Designing a minibinder for holo-[acyl-carrier-protein] synthase

The target is holo-[acyl-carrier-protein] synthase from Campylobacterota.

Target sequence: MVGIDITSIERIDRIFRQYGMDFLEHFLSAQEIKILESKNLNVASMAGFWAAKEACSKALGVGIGKDLSFLDIIISYTPKKAPLITLTQHKLEKFHINNLALSISHDGGFAIAIVIASFV

Starting binder sequence: MSKELLNTVIKLAAKEFMKSPMSLEEFYEQFIKAMSELYPFTEEEKEIVMKALEEVEKLKKELNQ

Predicted complex (target, then binder):
């Protein structure tokens, strides 16, 4: 199953300027925020995380809501700085996830994410 | 969508297709469906997407992926 999201960096910038860390805490764990802090709170990276989590929710066929929250979705990086995506253990089991693949790109003021989900 | 953004989206799809065990037809259908919520492609744009994925499929076969 393929999920895609395209997120405006300018829109994320406006929301972050208005709500600050409360915005980040809405959709990111403390560990994910620490990753962004290591990137100097780069707004393009914030948009990338948002797009990745939205794309993941679409790949699962549910969107962000009652069945899947932003905080159920966990982004990390390999030592080679490639992005990884997974879910909490409970949600991996609920959705019967075999594998999740993620790619993120930025272009022309947008963050673009694609998630490929395979199921058991 | 701008031409530049379209090219970036297609490059990202190609990158994921290169790594995927999906057939060309299966990946193409799912990609077009996923994009339809954001930007329904014209028939011309769909042809551009298919040609890009066909080139990846040729490369996958050469590398036995």
């Amino acid at each position: 199953m393929v999920g895609i999201d395209i997120t405006s960096i300018e829109r994320i910038d406006r929301i972050f300027r208005q709500y600050g860390m409360d915005f980040l805490e809405h959709f990111l764990s403390a560990q994910e925020i620490k990753i962004l802090e290591s990137k100097n709170l780069n707004v393009a990276s914030m948009a990338g995380f948002w797009a990745a989590k939205e794309a993941c929710s679409k790949a699962l066929g549910v969107g962000i809501g009652k069945d899947l929250s932003f905080l159920d979705i966990i982004i990390s990086y390999t030592p080679k700085k490639a992005p990884l995506i997974t879910l909490t253990q409970h949600k991996l089991e609920k959705f019967h996830i075999n594998n999740l693949a993620l790619s993120i790109s930025h272009d022309g003021g947008f963050a673009i994410a694609i998630v490929i989900a395979s199921f058991v | 969508m701008s031409k530049e953004l379209l090219n970036t989206v297609i490059k990202l799809a190609a990158k994921e297709f290169m790594k995927s065990p999906m057939s060309l037809e299966e990946f193409y259908e799912q990609f077009i469906k996923a994009m339809s919520e954001l930007y329904p492609f014209t028939e011309e744009e769909k042809e551009i997407v298919m040609k890009a994925l066909e080139e990846v499929e040729k490369l996958k076969k050469e590398l036995n992926q």

All structures here are computer models, and all effects on binding are predicted from them rather than measured.

1. A34L/E37W is predicted to bind far more weakly than the starting design, which remains the baseline. In the binder's second helix, Ala34 rests against target Val2 and Ile4, while Glu37 only grazes target Lys58. The variant has no reliably modelled binding position. Its larger side chains may crowd the interface, though neither edit is tested alone.

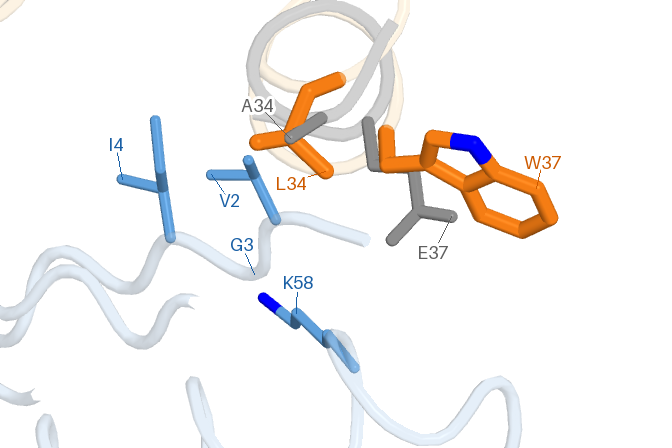
A34L/E37W beside target Val2, Ile4 and Lys58, with old side chains in gray, new ones in orange and target residues in blue. In every panel, a dashed line is a polar contact in that particular model; the text goes by what most predictions agree on, which may be fewer bonds.

2. With L12N/E16L/F27S, predicted affinity rises, and this becomes the baseline. In the binder's first helix, Leu12 lay across target Ser103, Ser105, Ile112, Ala113 and Ile114; Asn12 instead hydrogen-bonds to Ser105. Leu16 gives up the glutamate's hydrogen bond to target Ser103 but packs against Leu102, Ser103, Ile114 and Ile116. Binder Ser27 loses the phenylalanine's contact with target Ile116. Plausibly, an amide suits the serine hydroxyl and leucine suits the isoleucines better than a charge does, but the three edits share the credit.

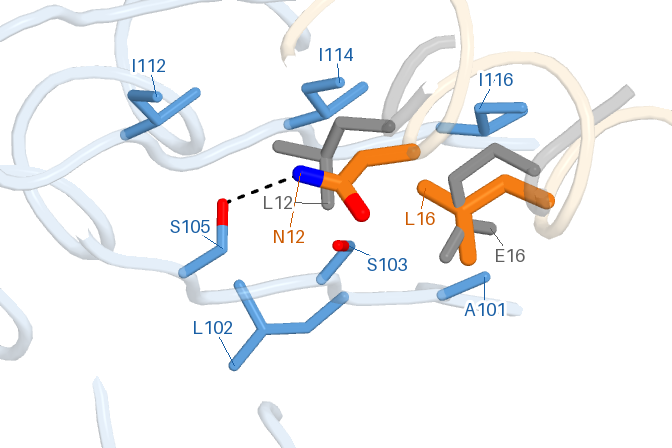
L12N/E16L with target Leu102, Ser103, Ser105, Ile112, Ile114 and Ile116.

3. S27F/L38I is far inferior by the score. In the baseline's second helix, Ser27 makes no lasting target contact and Leu38 lies against target Ile4 and Ile6. The variant cannot be placed with confidence, so there are no new contacts to explain the loss or assign it to either edit.

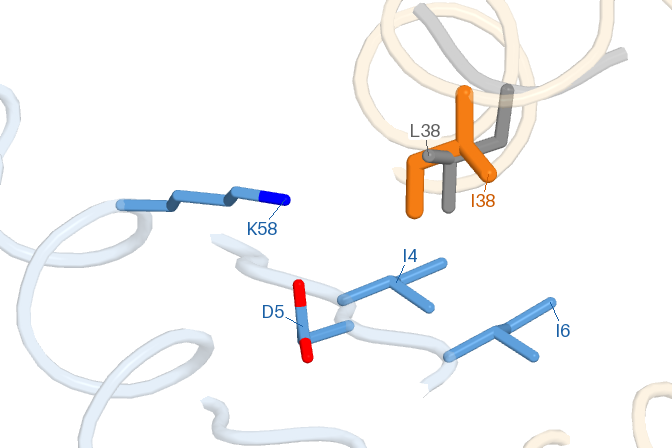
L38I near target Ile4, Asp5, Ile6 and Lys58.

4. N12L/L16Q is expected to be a much weaker binder. It removes the hydrogen bond from binder Asn12 to target Ser105 and puts a polar amide where Leu16 covered target Ile114 and Ile116. No dependable complex emerges, perhaps because both positions now match their surroundings less well.

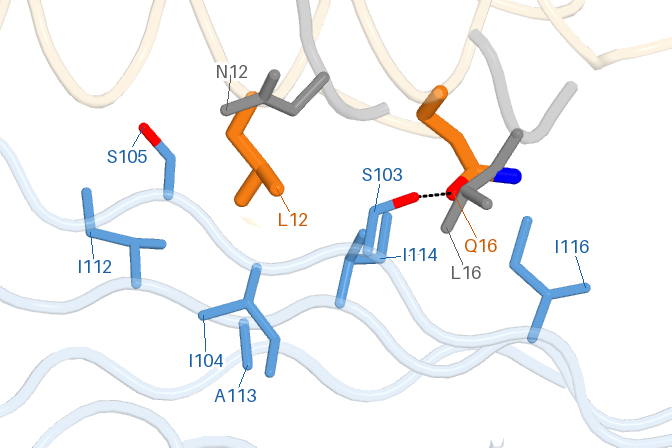
N12L/L16Q facing target Ser103, Ser105, Ile112, Ile114 and Ile116.

5. For N12L/L16S, predicted affinity falls sharply. Binder position 12 again loses the group that bonds to target Ser105, and serine is probably too short and polar to replace Leu16 over target Ile114 and Ile116. That reasoning rests on the baseline's contacts, since the variant's placement is uncertain.

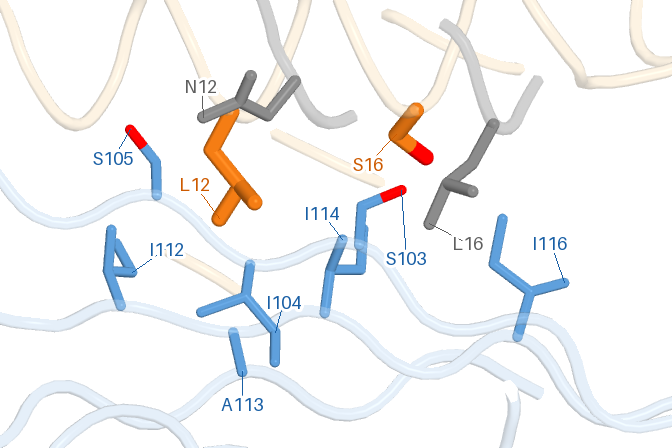
N12L/L16S alongside target Ser103, Ser105, Ile114 and Ile116.

6. T8S/L16S/L38I is predicted to weaken binding greatly. Binder Ser8 keeps the threonine's hydrogen bond to target Asp107 but loses its contact with Ile112, and binder Ile38 still meets target Ile4 and Ile6. The largest change is at binder position 16, where serine only brushes target Ser103, Ile114 and Ile116. Lost nonpolar packing there is a likely contributor, although the edits are not separated.

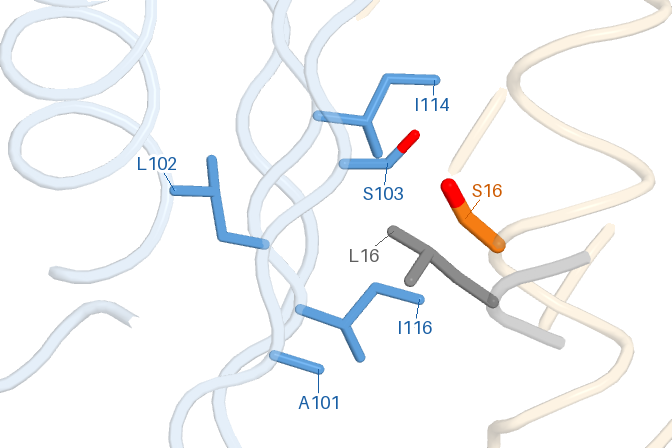
L16S with target Leu102, Ser103, Ile114 and Ile116.

7. E4V/L5H is predicted to bind much more weakly. Binder Val4 removes a negative charge near target Asp107, which might seem helpful. However, binder His5 keeps the leucine's contacts with target Asp107 and Phe110 while losing Ile112. A polar ring may suit this largely nonpolar spot poorly, though the valine could also contribute.

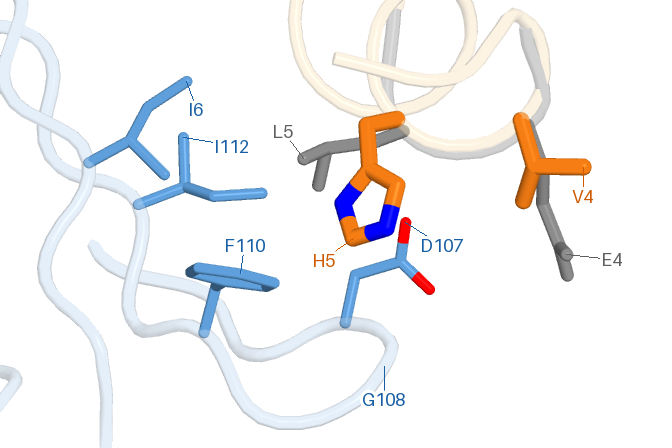
E4V/L5H near target Asp107, Phe110 and Ile112.

8. E4H/F17Y is far inferior to the baseline by the score. Binder Glu4 sat near the like-charged target Asp107, and binder Phe17 lay against target Val2 and Ile116. Tyrosine would bring a hydroxyl to that greasy patch, a possible cost, but the modelled complex is too uncertain to confirm it.

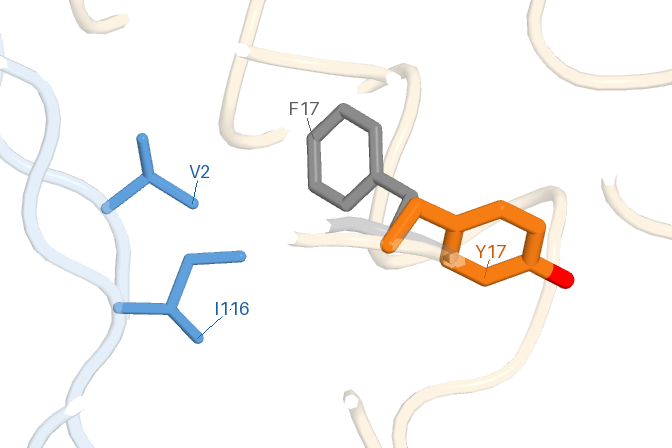
F17Y beside target Val2 and Ile116.

9. With L16A/Q30E, predicted affinity falls steeply. Binder Ala16 still reaches target Ile114 and Ile116 but no longer Leu102 or Ser103. In the second helix, Glu30 retains contact with target Val2 while losing the glutamine's hydrogen bond to that residue's backbone and its packing against target Met1. Binder Asn12 gains hydrogen bonds to target Ser103, which apparently do not compensate.

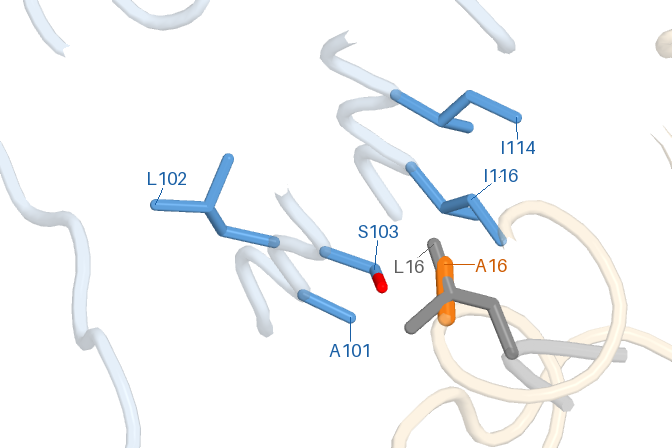
L16A opposite target Leu102, Ser103, Ile114 and Ile116.

10. F17Q/Q30D is expected to be a far weaker binder. Both edited positions meet target Val2 in the baseline, Phe17 through packing and Gln30 through packing and a hydrogen bond to its backbone. The variant finds no convincing bound arrangement. Glutamine lacks the ring's nonpolar surface, and aspartate is shorter than Gln30 and lacks its amide, so either edit could be costly.

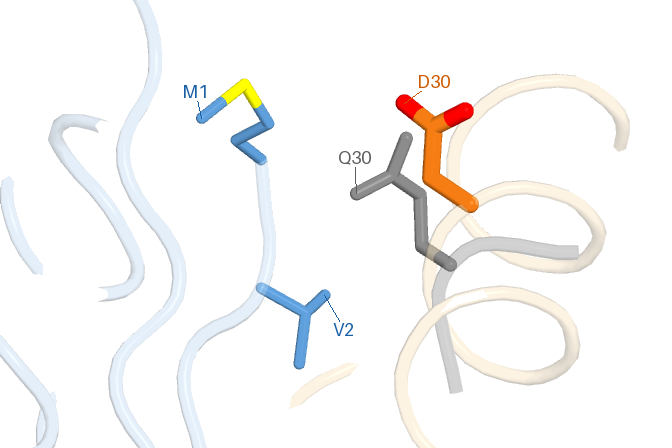
Q30D near target Met1 and Val2, with the variant laid onto the baseline's pose.

11. L5H/F31D is predicted to weaken binding severely. Binder Leu5 contacted target Asp107, Phe110 and Ile112, and binder Phe31 covered target Ile4. Both nonpolar side chains become polar, and no trustworthy placement results. A charge beside Ile4 is probably unfavorable and might also disturb the packing between the binder's helices.

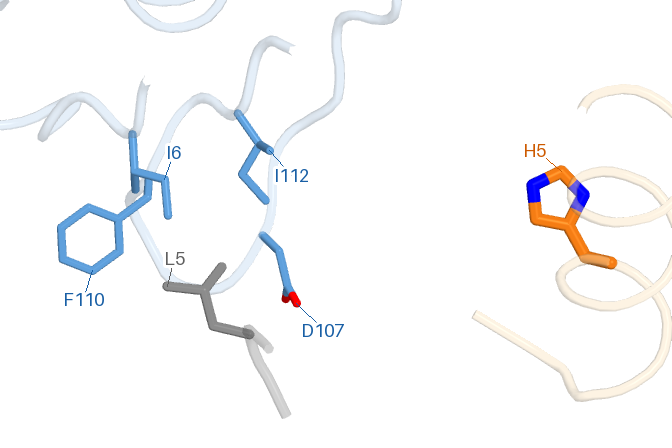
L5H with target Asp107, Phe110 and Ile112, the variant superimposed on the baseline's pose.

12. N12L/M22L/L38I is much inferior by the score. Binder Leu12 spreads over target Ser103, Ile104, Ser105, Ile112 and Ile114 but cannot make the asparagine's hydrogen bond. Leu22, in a binder loop, settles against target Ile116, which methionine only skimmed, and binder Ile38 keeps target Ile4 but loses Ile6. The added packing seemingly fails to offset what is lost.

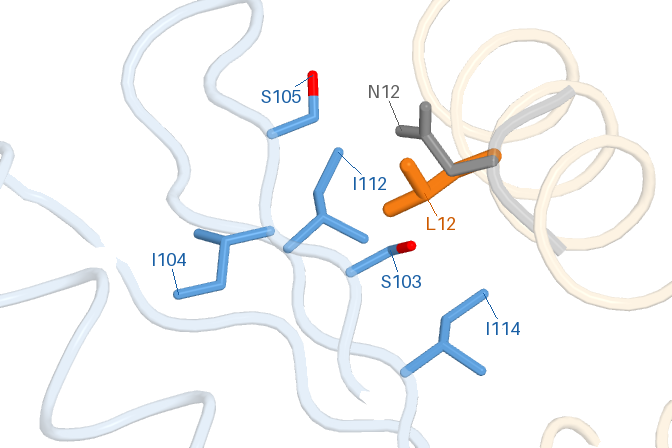
N12L among target Ser103, Ile104, Ser105, Ile112 and Ile114.

13. E4I/A13P is predicted to bind far more weakly. Neither binder position contributed much contact: Glu4 was near target Asp107, and Ala13 just reached target Ile114. The variant has no reliable bound position. Proline lacks the backbone hydrogen that a helix needs, so distortion of the first helix is a reasonable suspicion.

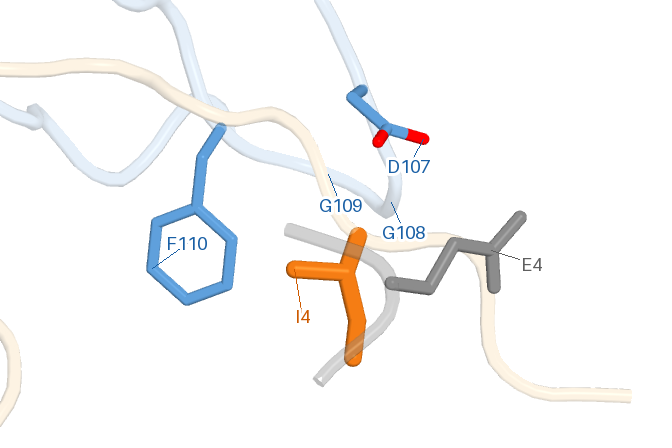
E4I near target Asp107, Gly108 and Phe110, with the variant overlaid on the baseline's pose.

14. L38I/L59E is predicted to bind more tightly, and both edits enter the baseline. Binder Ile38 keeps the leucine's contact with target Ile6 but loses Ile4, while binder Met22 gains contact with target Val2. Position 59, in the binder's third helix, has no consistent target contact before or after. These contacts do not readily explain the gain.

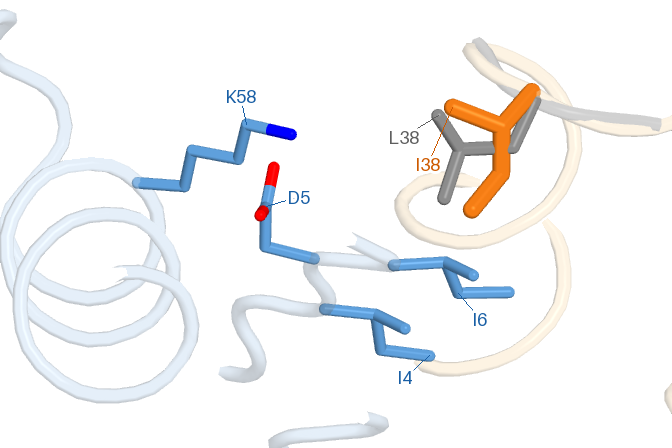
L38I alongside target Ile4, Asp5, Ile6 and Lys58.

15. With M1V/E4M, predicted affinity rises, giving a new baseline. Binder Val1 rests on target Ile6, as methionine did. Binder Met4 lightly touches target Asp107 and Gly108, where glutamate grazed only Asp107. Elsewhere, binder Val9 gains target Ile114 and binder Leu5 loses target Ile112. Removing a negative charge near Asp107 may help, but it is no guarantee, since the earlier variants replacing Glu4 all fared badly.

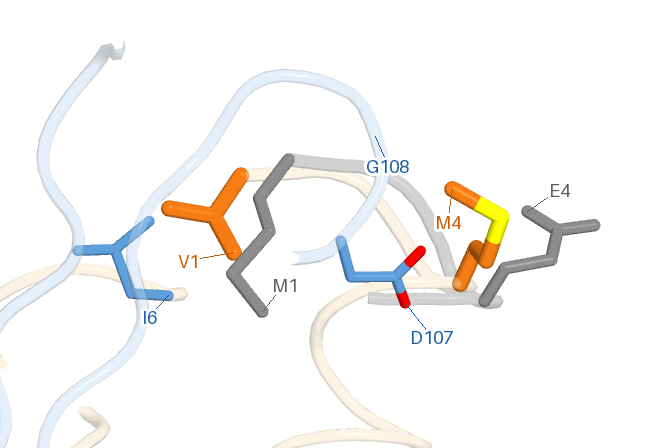
M1V/E4M beside target Ile6, Asp107 and Gly108.

16. N12L/E29N is expected to be a weaker binder than this baseline. Binder Leu12 again trades the hydrogen bond to target Ser105 for broad packing that includes Ile112 and Ile114. Binder position 29 stays out of steady contact with either side chain. This points toward a preference for asparagine at position 12, though E29N could act indirectly through the second helix.

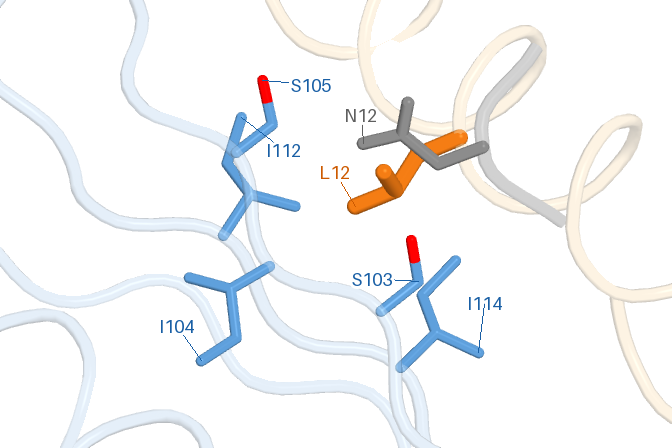
N12L facing target Ser103, Ser105, Ile112 and Ile114.

17. V9W/F17M is predicted to weaken binding greatly. Binder Trp9 adds target Ile112 to the valine's contacts with Ile4 and Ile114. Binder Met17 keeps target Ile116 but exchanges Val2 for Ile114, and binder Val1 loses target Ile6. The bulky tryptophan may shift how the first helix sits, or the missing phenylalanine ring may matter.

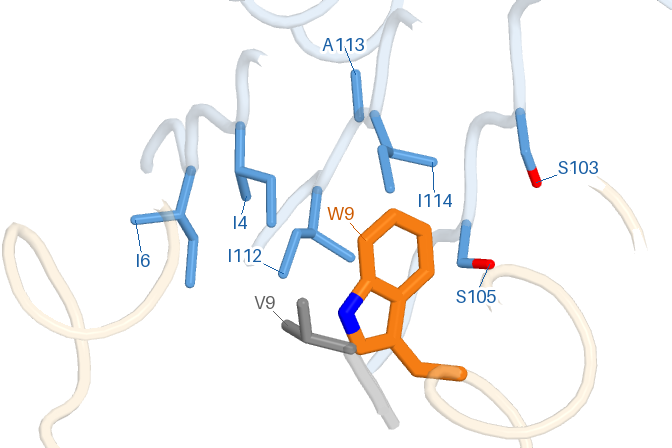
V9W with target Ile4, Ile6, Ile112 and Ile114.

18. I10T/F41M is inferior by the score. Neither binder position, 10 in the first helix or 41 in a loop, holds a target contact before or after. Binder Ile38 gains target Ile4, while binder Val1 loses target Ile6. The contacts give no clear cause; altered packing within the binder is one possibility.

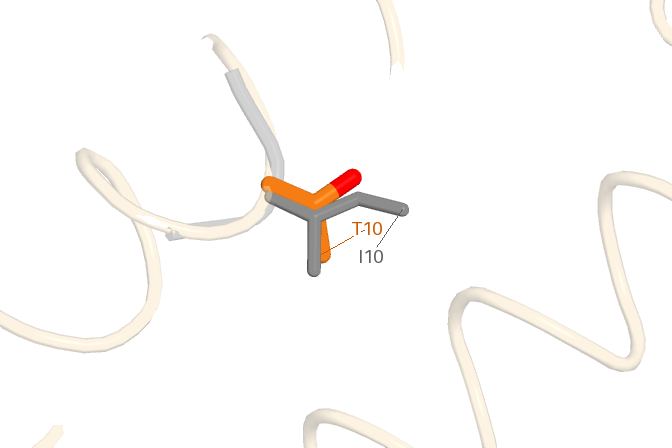
I10T in the binder, with no target residue close enough to be drawn.

19. For N12Y/L16M, predicted affinity falls a long way. A large ring replaces the binder amide that bonded to target Ser105, and flexible methionine replaces the leucine covering target Leu102, Ser103, Ile114 and Ile116. Crowding by tyrosine is plausible, but the variant cannot be positioned well enough to tell.

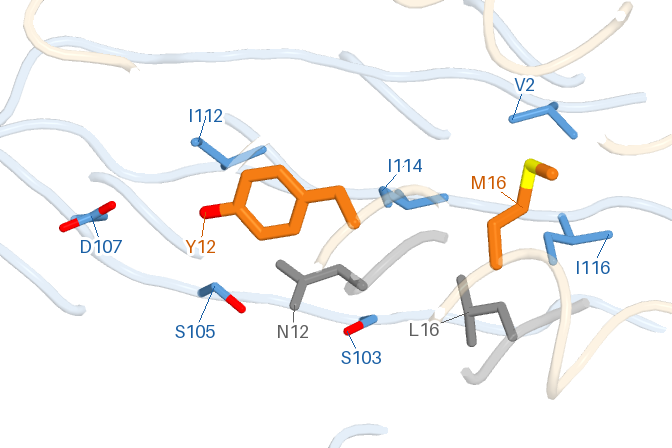
N12Y/L16M near target Ser103, Ser105, Ile112, Ile114 and Ile116.

The best design is variant 15, which carries M1V/E4M/L12N/E16L/F27S/L38I/L59E. It is predicted to bind far more tightly than the starting design, and its interface is modelled with confidence.

Final binder sequence: VSKMLLNTVIKNAAKLFMKSPMSLEESYEQFIKAMSEIYPFTEEEKEIVMKALEEVEKEKKELNQ

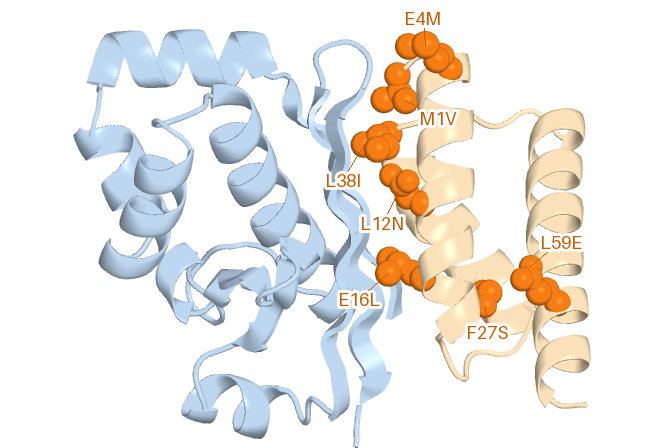
The whole final complex, with the target in pale blue, the binder in pale orange and side chains that differ from the start as orange spheres.

The predictions favor a binder that lays two helices across the target's largely nonpolar strands, with a few well-placed polar groups. On the first helix, they favor nonpolar side chains at Leu5 for target Phe110, Val9 for target Ile4 and Ile114, Leu16 for target Leu102, Ile114 and Ile116, and Phe17 for target Val2 and Ile116. Between these, binder Thr8 hydrogen-bonds to target Asp107, and binder Asn12 to target Ser105.

On the second helix, the favored design uses the neutral amide of Gln30 to bond to the backbone of target Val2. Binder Phe31, Met35 and the small Ala34 cover target Ile4, while binder Ile38 and the terminal Val1 meet target Ile6. Uncharged Met4 sits at the binder's edge, near target Asp107.

Because edits always come in groups, advice on any single position is an inference. The predictions disfavor small or polar residues at binder position 16, leucine or tyrosine at 12, histidine at 5, acidic residues at 30 or 31, extra bulk at 9 or 34, replacement of Phe17, and proline within the first helix. They also suggest that added packing alone is not enough: at position 12, the favored designs use a compact hydrogen-bonding side chain, even though leucine touches more of the target.